Substitutions in an antibody Fv against an Enterococcus helix-turn-helix domain-containing protein

Target sequence: MVNKNEQNKIIVNRILELMNERNLNINQLAKLSNIRQSTVSNIFNAGNIPTIPTLIMICEGLEITLHDFFDIEEYNKKEALLQASDR

Starting Fv, numbered sequentially along each chain: VH: QVQLQQSGPRLVRPSQTLSLTCAISGDSISNLFATWSWIRQSPSRGLEWLGRTGYYGSWKNDYAVSVKSRITVNPDTSRNQFTLQLNSVTPEDTALYYCARVRFGDDDSPKFYWGQGTLVTVSS VL: QSALTQPASVSGSPGQSITISCTGTSSGIGSTNGVTWYQQHPDKAPKVLLYYVSERPSGVSSRFSGSKSGNTASLTISGLQAEDQADYHCSSLLPSSISVFGGGTKLTVL

Computed backbone of the complex, before any changes:
């Protein structure tokens, strides 16, 4: 069964990974993404997962596609399971 | 105060494994806002990023293509340290090795903390 | 062979401006703004001068500026001073999450 809190953590941790690689802090990511600093801060402090539109804006700021954002082990294993069950 | 203390041998024979340790004080290796790297420097190659480890719900490692077949970076949460293992060394691996932490602050620019450096000579 | 090409050396006189280039491929440095410049004095660890192409950390002089066009990033030092004599390195985060360095540039202030 999919757990929303676990999915939220996976997405937040992916954003952190991408920021750390680029040496970006919260304020810089917000500027690059054209969103409020409080929106980015609340992802980490309040556990608020971004909406899909907000995540798309974050991906624009990180200079990656939404596809690349989700190209991680946590979702590739899940994608393989879903493909296997499509019989 | 964050400090990175390096330890390990300064002389390694060709074909052996180079092993270095970076002990962390003033921070946790599991810090979600930090990345832990190994970088080396030699006169012939300049600076060379070797690899990194970071914790994001699981440990994520990235390695330079030039050493990917020979390198392992291992976090050790119980000792709050991380290691470099570089297999099958040759004299071309002679270099000054640094460990480093990159962490972004609240509103400040990224903070780079470097170990003291370890000059490793690969020679018979 | 460095993944990023820098001139081996550059020189300038006090008060002048100089530019150091860092060139890679369109699929590498050309596809990213994850470019960092380092200053390194003899026997010291590198110090970050600029990150994300042109962002300047606190405490770094505004005489240091950066830009990127196509596959080439540039570090410009205006108002050259004797203390600027050092090695300068560029690095880039590639799309594969791999970091690469240039070969370094020795700046001599004459």

All structures and binding outcomes came from computed models of the complex, and none was measured.

1. As a result of heavy-chain Tyr56→Lys, predicted affinity decreased relative to the starting design. The substitution replaced an aromatic ring in CDR-H2 with a flexible, positively charged side chain. Neither Fv could be placed reliably on the target, so no contacts explained the difference. The starting design remained the current lead.

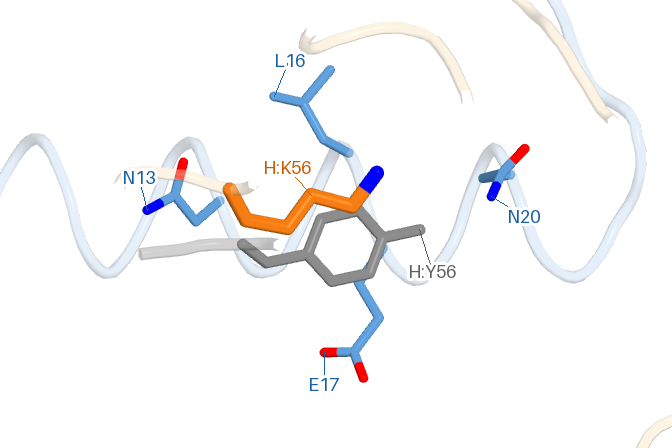
Heavy-chain Tyr56→Lys, with the old side chain in gray, the new one in orange, and target Asn13, Leu16, Glu17 and Asn20 in blue. The close-ups each come from a single predicted structure, whose polar contacts are dashed; the text follows the consensus of the predictions, so the two can differ.

2. Against the target, the light-chain Ser97→Lys mutant was predicted to perform worse than the current lead. A small hydroxyl side chain in CDR-L3 became long and charged. The binding mode was again uncertain before and after, leaving the cause unknown, and the substitution was dropped.

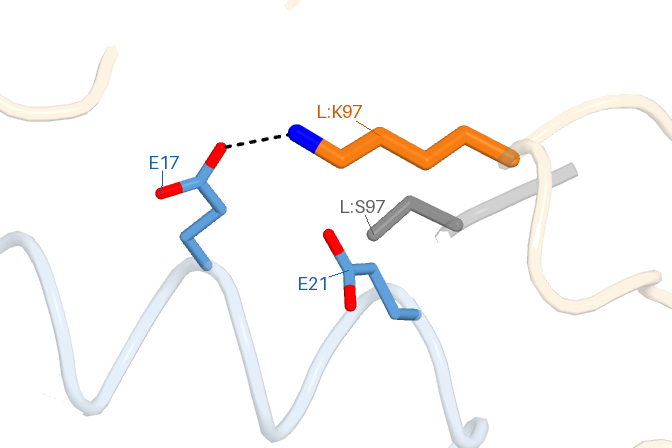
Light-chain Ser97→Lys with target Glu17 and Glu21.

3. The next mutant combined heavy-chain Leu32→Pro with light-chain Gly34→Val, and its predicted binding was far stronger than that of the current lead. The model now gave a well-defined complex. Heavy-chain Pro32, in CDR-H1, rested against target Leu16 and made a backbone hydrogen bond to target Asn20, while light-chain Val34, in CDR-L1, lay against target Arg22. Adding proline and removing glycine both restrict the backbone, so the loops may have been held in more suitable shapes, though neither substitution was tested alone. Both were carried forward.

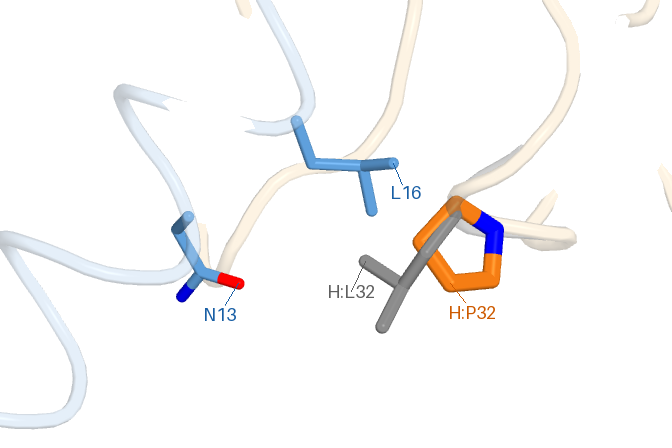
Heavy-chain Leu32→Pro with target Asn13 and Leu16.

4. With light-chain Thr32→Tyr and Leu93→Lys, predicted affinity decreased sharply. In the current lead, light-chain Thr32 in CDR-L1 hydrogen-bonded to target Glu63, and light-chain Leu93 in CDR-L3 sat against target Glu21 and Arg22. The mutant had no dependable placement on the target. Tyrosine may have been too bulky, or lysine may have been repelled by target Arg22, but the effects could not be separated. Neither was kept.

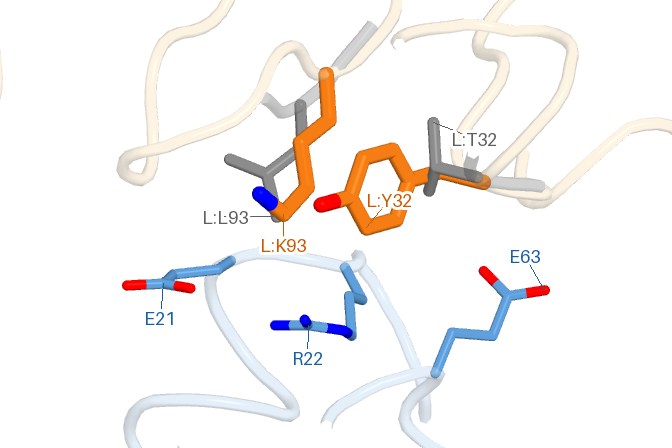
Light-chain Leu93→Lys and Thr32→Tyr with target Glu21, Arg22 and Glu63.

5. The mutant carrying heavy-chain Tyr56→Lys and Phe112→Tyr was predicted to perform far worse than the current lead. Heavy-chain Tyr56 had lain along a target helix, contacting Asn13, Leu16, Glu17 and Asn20, with a backbone hydrogen bond to Asn13 and a further hydrogen bond to Asn20. Heavy-chain Phe112, in CDR-H3, had only grazed target Asn23. The mutant gave no well-defined complex and was discarded. Loss of the tyrosine at position 56 was the likelier cause, given its broad footprint and the result for mutant 1.

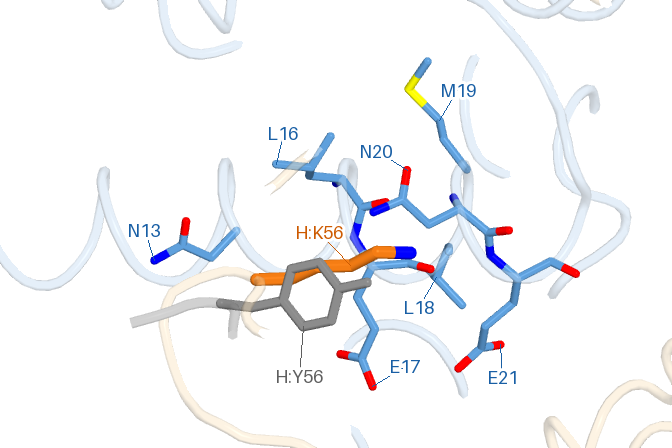
Heavy-chain Tyr56→Lys, laid onto the earlier design's pose, with target residues including Asn13, Leu16, Glu17 and Asn20.

6. Light-chain Asn33→Asp and Val34→Ile were assessed together, and modelled binding was weaker than that of the current lead. In CDR-L1, Asn33 had rested against target Glu63 and hydrogen-bonded to it through both backbone and side chain. Aspartate kept only the backbone bond and put a negative charge beside the glutamate, a plausible source of the loss. Isoleucine met target Arg22 as valine had. Light-chain Tyr52 switched its hydrogen bond from target Glu63 to the backbone of target Gly61, and heavy-chain Asp108 lost its backbone bond to target Asn25. The pair was dropped.

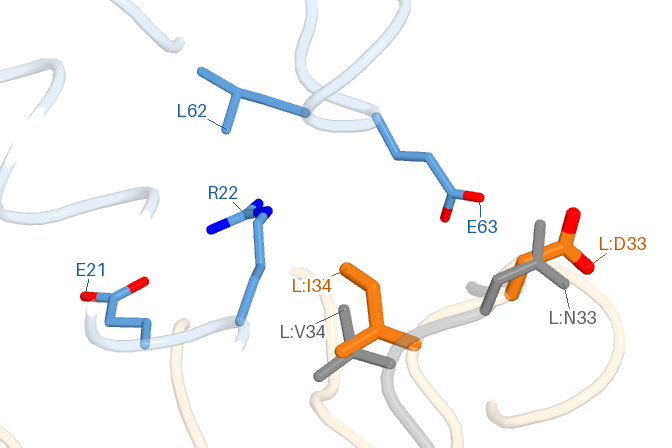
Light-chain Val34→Ile and Asn33→Asp with target Glu21, Arg22, Leu62 and Glu63.

7. As a result of light-chain Leu93→Val, predicted affinity fell steeply. Leucine had fitted against target Glu21 and Arg22, and with valine the Fv could no longer be positioned with confidence. Both side chains are hydrophobic, so the difference probably lay in reach or shape: valine is shorter and branches closer to the backbone. Leucine was retained.

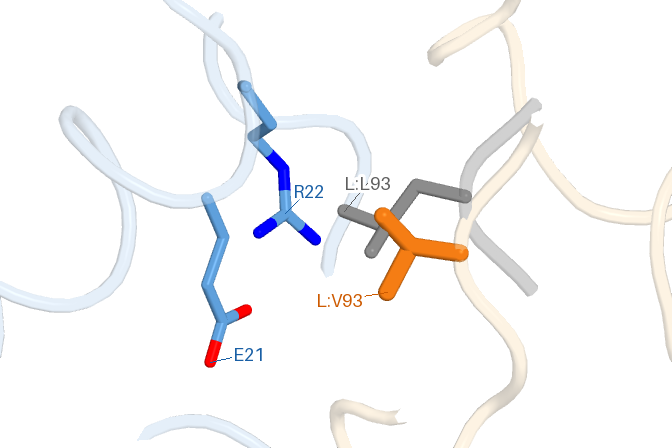
Light-chain Leu93→Val with target Glu21 and Arg22.

8. Against the target, the mutant with heavy-chain Phe33→Gln and Tyr56→His was predicted to perform far worse than the current lead. In CDR-H1, Phe33 had contacted target Leu16, whereas glutamine merely brushed target Asn20. Histidine still met target Leu16 and Glu17 and hydrogen-bonded to Asn20, but no longer engaged Asn13. Heavy-chain Lys60 moved its salt bridge from target Glu74 to Glu17, approaching the like charge of target Arg14. Heavy-chain Pro32 also came away from target Leu16, and light-chain Tyr52 lost its bond to target Glu63. The smaller ring may have covered the helix less well, although its effect was not isolated. Neither substitution was kept.

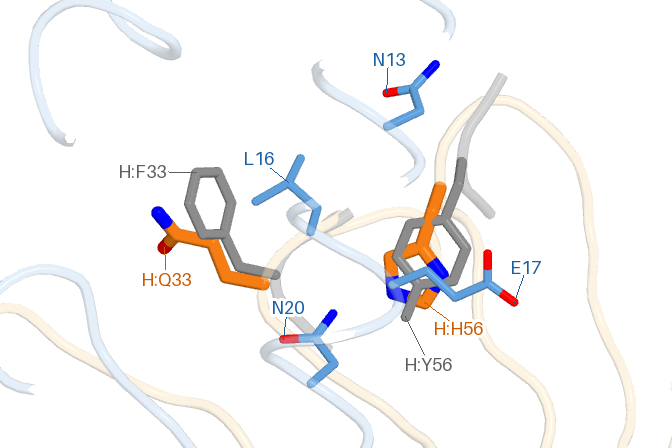
Heavy-chain Tyr56→His and Phe33→Gln with target Asn13, Leu16, Glu17 and Asn20.

9. For light-chain Glu55→Asn with Leu93→Val, computed binding was far weaker than that of the current lead. Position 55, in CDR-L2, made only glancing contact with target Gln28 in either form. Valine at position 93 lost leucine's contact with target Arg22 and scarcely reached Glu21. Since valine alone had been very costly in mutant 7, it probably accounted for much of this decline. The current lead stood.

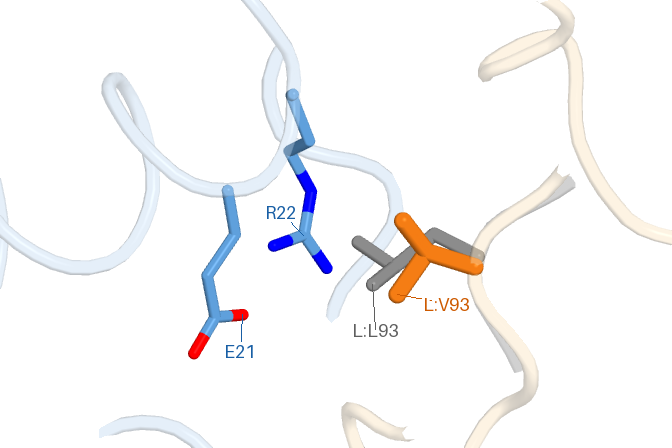
Light-chain Leu93→Val beside target Glu21 and Arg22.

10. With light-chain Asn33→Tyr, predicted affinity decreased. The backbone hydrogen bond to target Glu63 survived, but the side-chain bond and close fit did not. Light-chain Tyr51 also lost its hold on target Gln28, and light-chain Tyr52 its bond to target Glu63. Together with mutant 6, this suggested that a compact hydrogen-bond donor suited the position, and asparagine stayed.

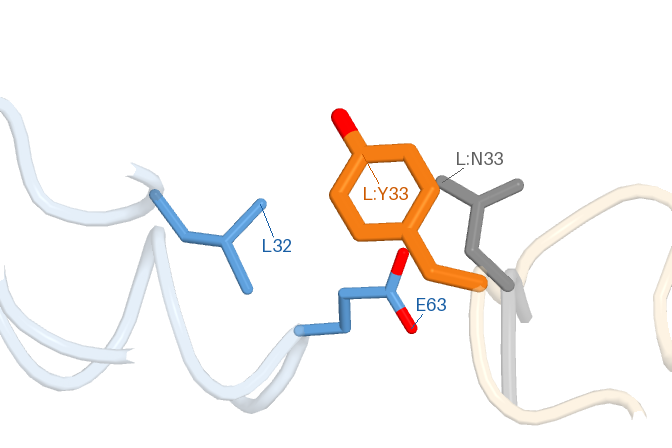
Light-chain Asn33→Tyr with target Leu32 and Glu63.

11. The mutant with heavy-chain Asp108→Lys and Phe112→Arg was predicted to perform worse than the current lead. Both CDR-H3 positions behaved as before: residue 108 made a backbone hydrogen bond to target Asn25, and residue 112 skimmed target Asn23. The loop became considerably more positive, but the contacts did not explain the result. The substitutions were set aside.

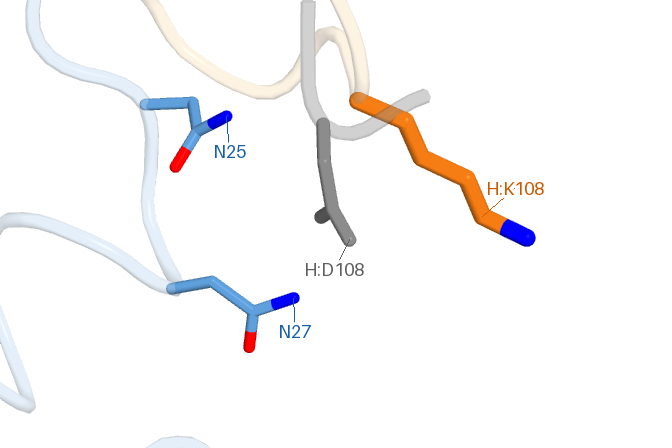
Heavy-chain Asp108→Lys with target Asn25 and Asn27.

12. Heavy-chain Phe104→Ile was assessed next, and its predicted binding was stronger than that of the current lead. The CDR-H3 phenylalanine had contacted target Leu16, Met19, Asn20, Leu24 and Asn25, while isoleucine settled against Met19, Asn20, Asn23 and Leu24. Heavy-chain Ala34 gained a backbone hydrogen bond to target Asn20 as heavy-chain Tyr56 lost its bond to that residue, and light-chain Tyr51 no longer pressed against target Gln28. The smaller, branched side chain may have fitted better where the target helix gave way to a loop. This mutant became the current lead.

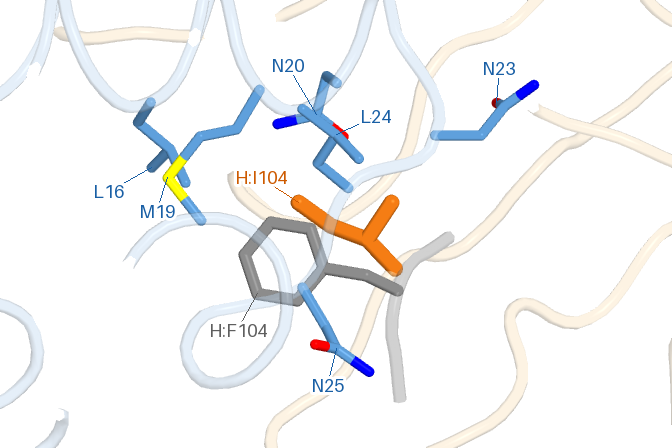
Heavy-chain Phe104→Ile with target Leu16, Met19, Asn20, Asn23, Leu24 and Asn25.

13. As a result of heavy-chain Tyr56→Leu, predicted affinity decreased greatly. Tyrosine had still covered target Asn13, Leu16, Glu17 and Asn20, whereas the leucine mutant had no reliable binding mode. Hydrophobicity alone was apparently insufficient. Because the current lead already lacked the tyrosine's hydrogen bond to target Asn20, the broad, flat ring probably mattered in its own right. Tyrosine was retained.

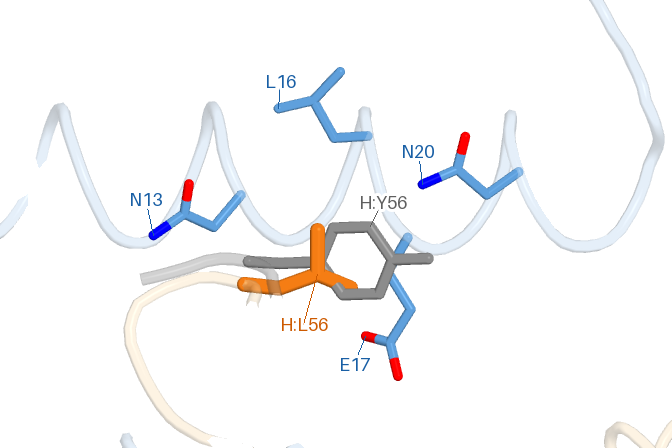
Heavy-chain Tyr56→Leu with target Asn13, Leu16, Glu17 and Asn20.

14. Against the target, the mutant with heavy-chain Trp36→Ser and light-chain Tyr52→Trp was predicted to perform better than the current lead. Heavy-chain position 36, in CDR-H1, had no consistent target contact in either form. In CDR-L2, tryptophan kept tyrosine's contacts with target Leu24 and Leu32 and extended to Arg22 and Glu63. Heavy-chain Phe33 now reached target Phe44, heavy-chain Thr35 met target Asn20, and heavy-chain Tyr56 regained its hydrogen bond to that asparagine. The larger ring offered a direct explanation, but serine could also have helped by shifting CDR-H1. Both substitutions were carried forward.

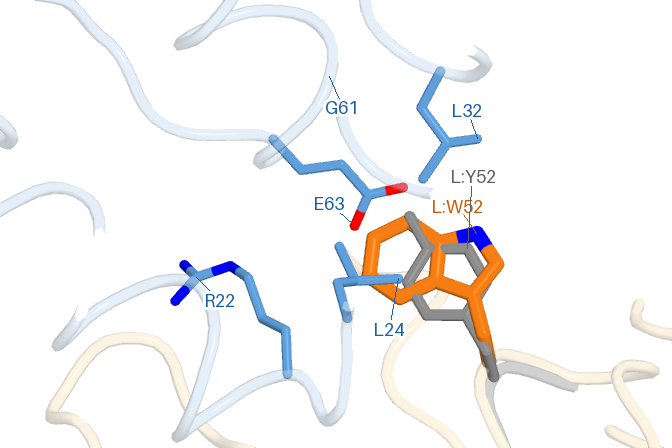
Light-chain Tyr52→Trp with target Arg22, Leu24, Leu32, Gly61 and Glu63.

15. For heavy-chain Pro110→Gln with light-chain Leu93→Asn, modelled binding was about on par with that of the current lead. The CDR-H3 proline had made only faint contact with target Asn23, Asn25 and Gln28. Glutamine lay against Asn23 and Asn25 and hydrogen-bonded to Gln28 and the Asn23 backbone. Light-chain Asn93, however, lost target Arg22 and only brushed Glu21. Heavy-chain Thr35 came away from target Asn20, and heavy-chain Tyr56 lost its hydrogen bonds to target Asn13 and Asn20. Gains and losses may have cancelled, and the pair was not adopted.

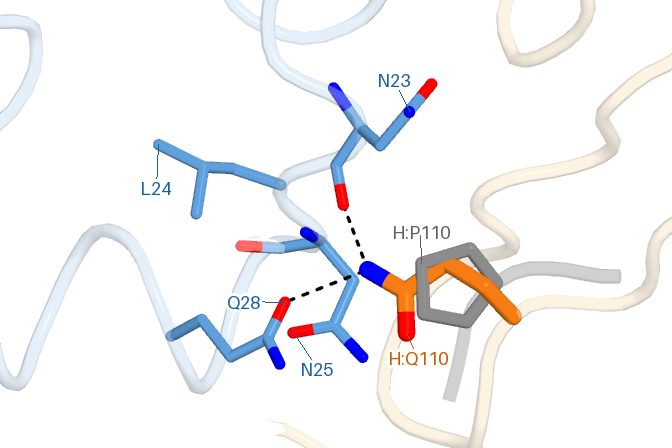
Heavy-chain Pro110→Gln with target Asn23, Leu24, Asn25 and Gln28.

16. With light-chain Thr32→Leu, predicted affinity decreased. Leucine touched target Glu63 but could not supply threonine's hydrogen bond, probably a poor exchange beside a carboxylate. Farther away, heavy-chain Phe33 lost contact with target Phe44, and heavy-chain Ile104 with target Met19 and Asn20. Threonine was kept.

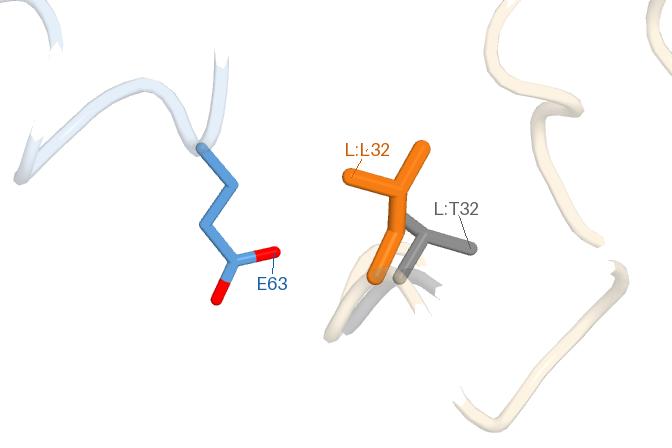
Light-chain Thr32→Leu with target Glu63.

17. The heavy-chain Phe33→Thr mutant was predicted to perform roughly on a par with the current lead. Phenylalanine had leaned on target Leu16 and Phe44, whereas threonine only grazed Leu16 and Asn20. The lost contacts did not show up in the outcome, suggesting that this ring contributed little. The current lead was left unchanged.

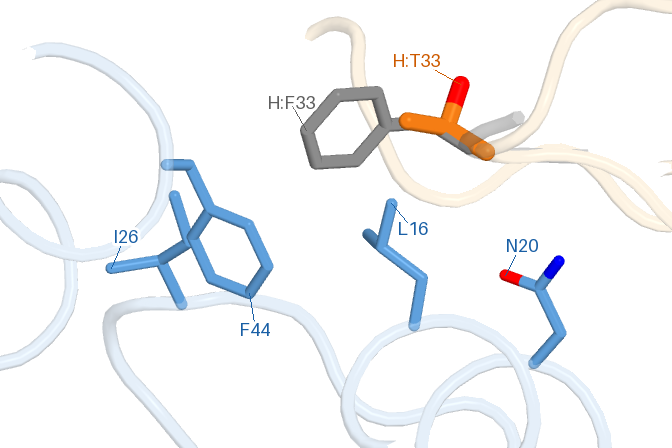
Heavy-chain Phe33→Thr with target Leu16, Asn20, Ile26 and Phe44.

The best design overall was mutant 14, which carried heavy-chain Leu32→Pro, Trp36→Ser and Phe104→Ile with light-chain Gly34→Val and Tyr52→Trp. Its interface was modelled with confidence, and its predicted binding was far stronger than that of the starting design.

Final sequence: VH: QVQLQQSGPRLVRPSQTLSLTCAISGDSISNPFATSSWIRQSPSRGLEWLGRTGYYGSWKNDYAVSVKSRITVNPDTSRNQFTLQLNSVTPEDTALYYCARVRIGDDDSPKFYWGQGTLVTVSS VL: QSALTQPASVSGSPGQSITISCTGTSSGIGSTNVVTWYQQHPDKAPKVLLYWVSERPSGVSSRFSGSKSGNTASLTISGLQAEDQADYHCSSLLPSSISVFGGGTKLTVL

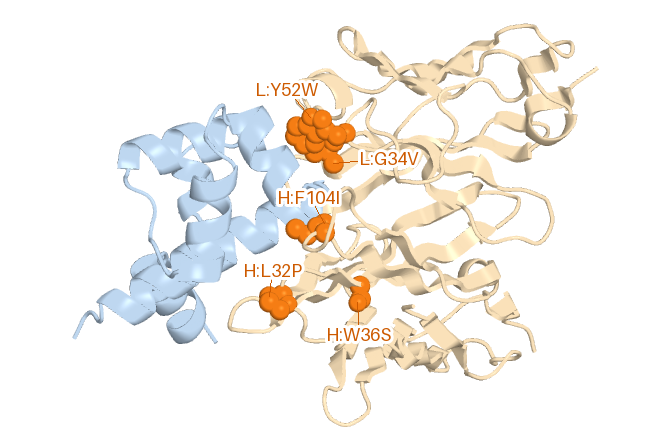
The whole final complex, with the target in pale blue, the binder in pale orange and the side chains that differ from the start as orange spheres.

Along the target helix bearing Asn13, Leu16, Glu17 and Asn20, the predictions favored tyrosine at heavy-chain 56. Where that helix ran into a loop, at target Met19, Asn20 and Asn23 to Asn25, they preferred isoleucine to phenylalanine at heavy-chain 104, with heavy-chain Asp107 and Asp108 adding backbone hydrogen bonds to target Asn25. Heavy-chain Pro32 and light-chain Val34 were strongly favored as a pair, possibly because they stiffened their loops.

On the light-chain side, the predictions favored small hydrogen-bond donors, Thr32 and Asn33, facing target Glu63, and the reach of leucine at position 93 against target Glu21 and Arg22. The large ring of light-chain Trp52 spanned target Arg22, Leu24, Leu32 and Glu63, though it was assessed only alongside heavy-chain Ser36.

The predictions argued against lysine or leucine at heavy-chain 56, valine at light-chain 93, leucine at light-chain 32 and tyrosine at light-chain 33. On the weaker evidence of paired substitutions, they also disfavored histidine at heavy-chain 56, a negative charge beside target Glu63, and positive charges at heavy-chain 108 and 112. Heavy-chain 33 appeared more permissive, accepting threonine with little predicted change.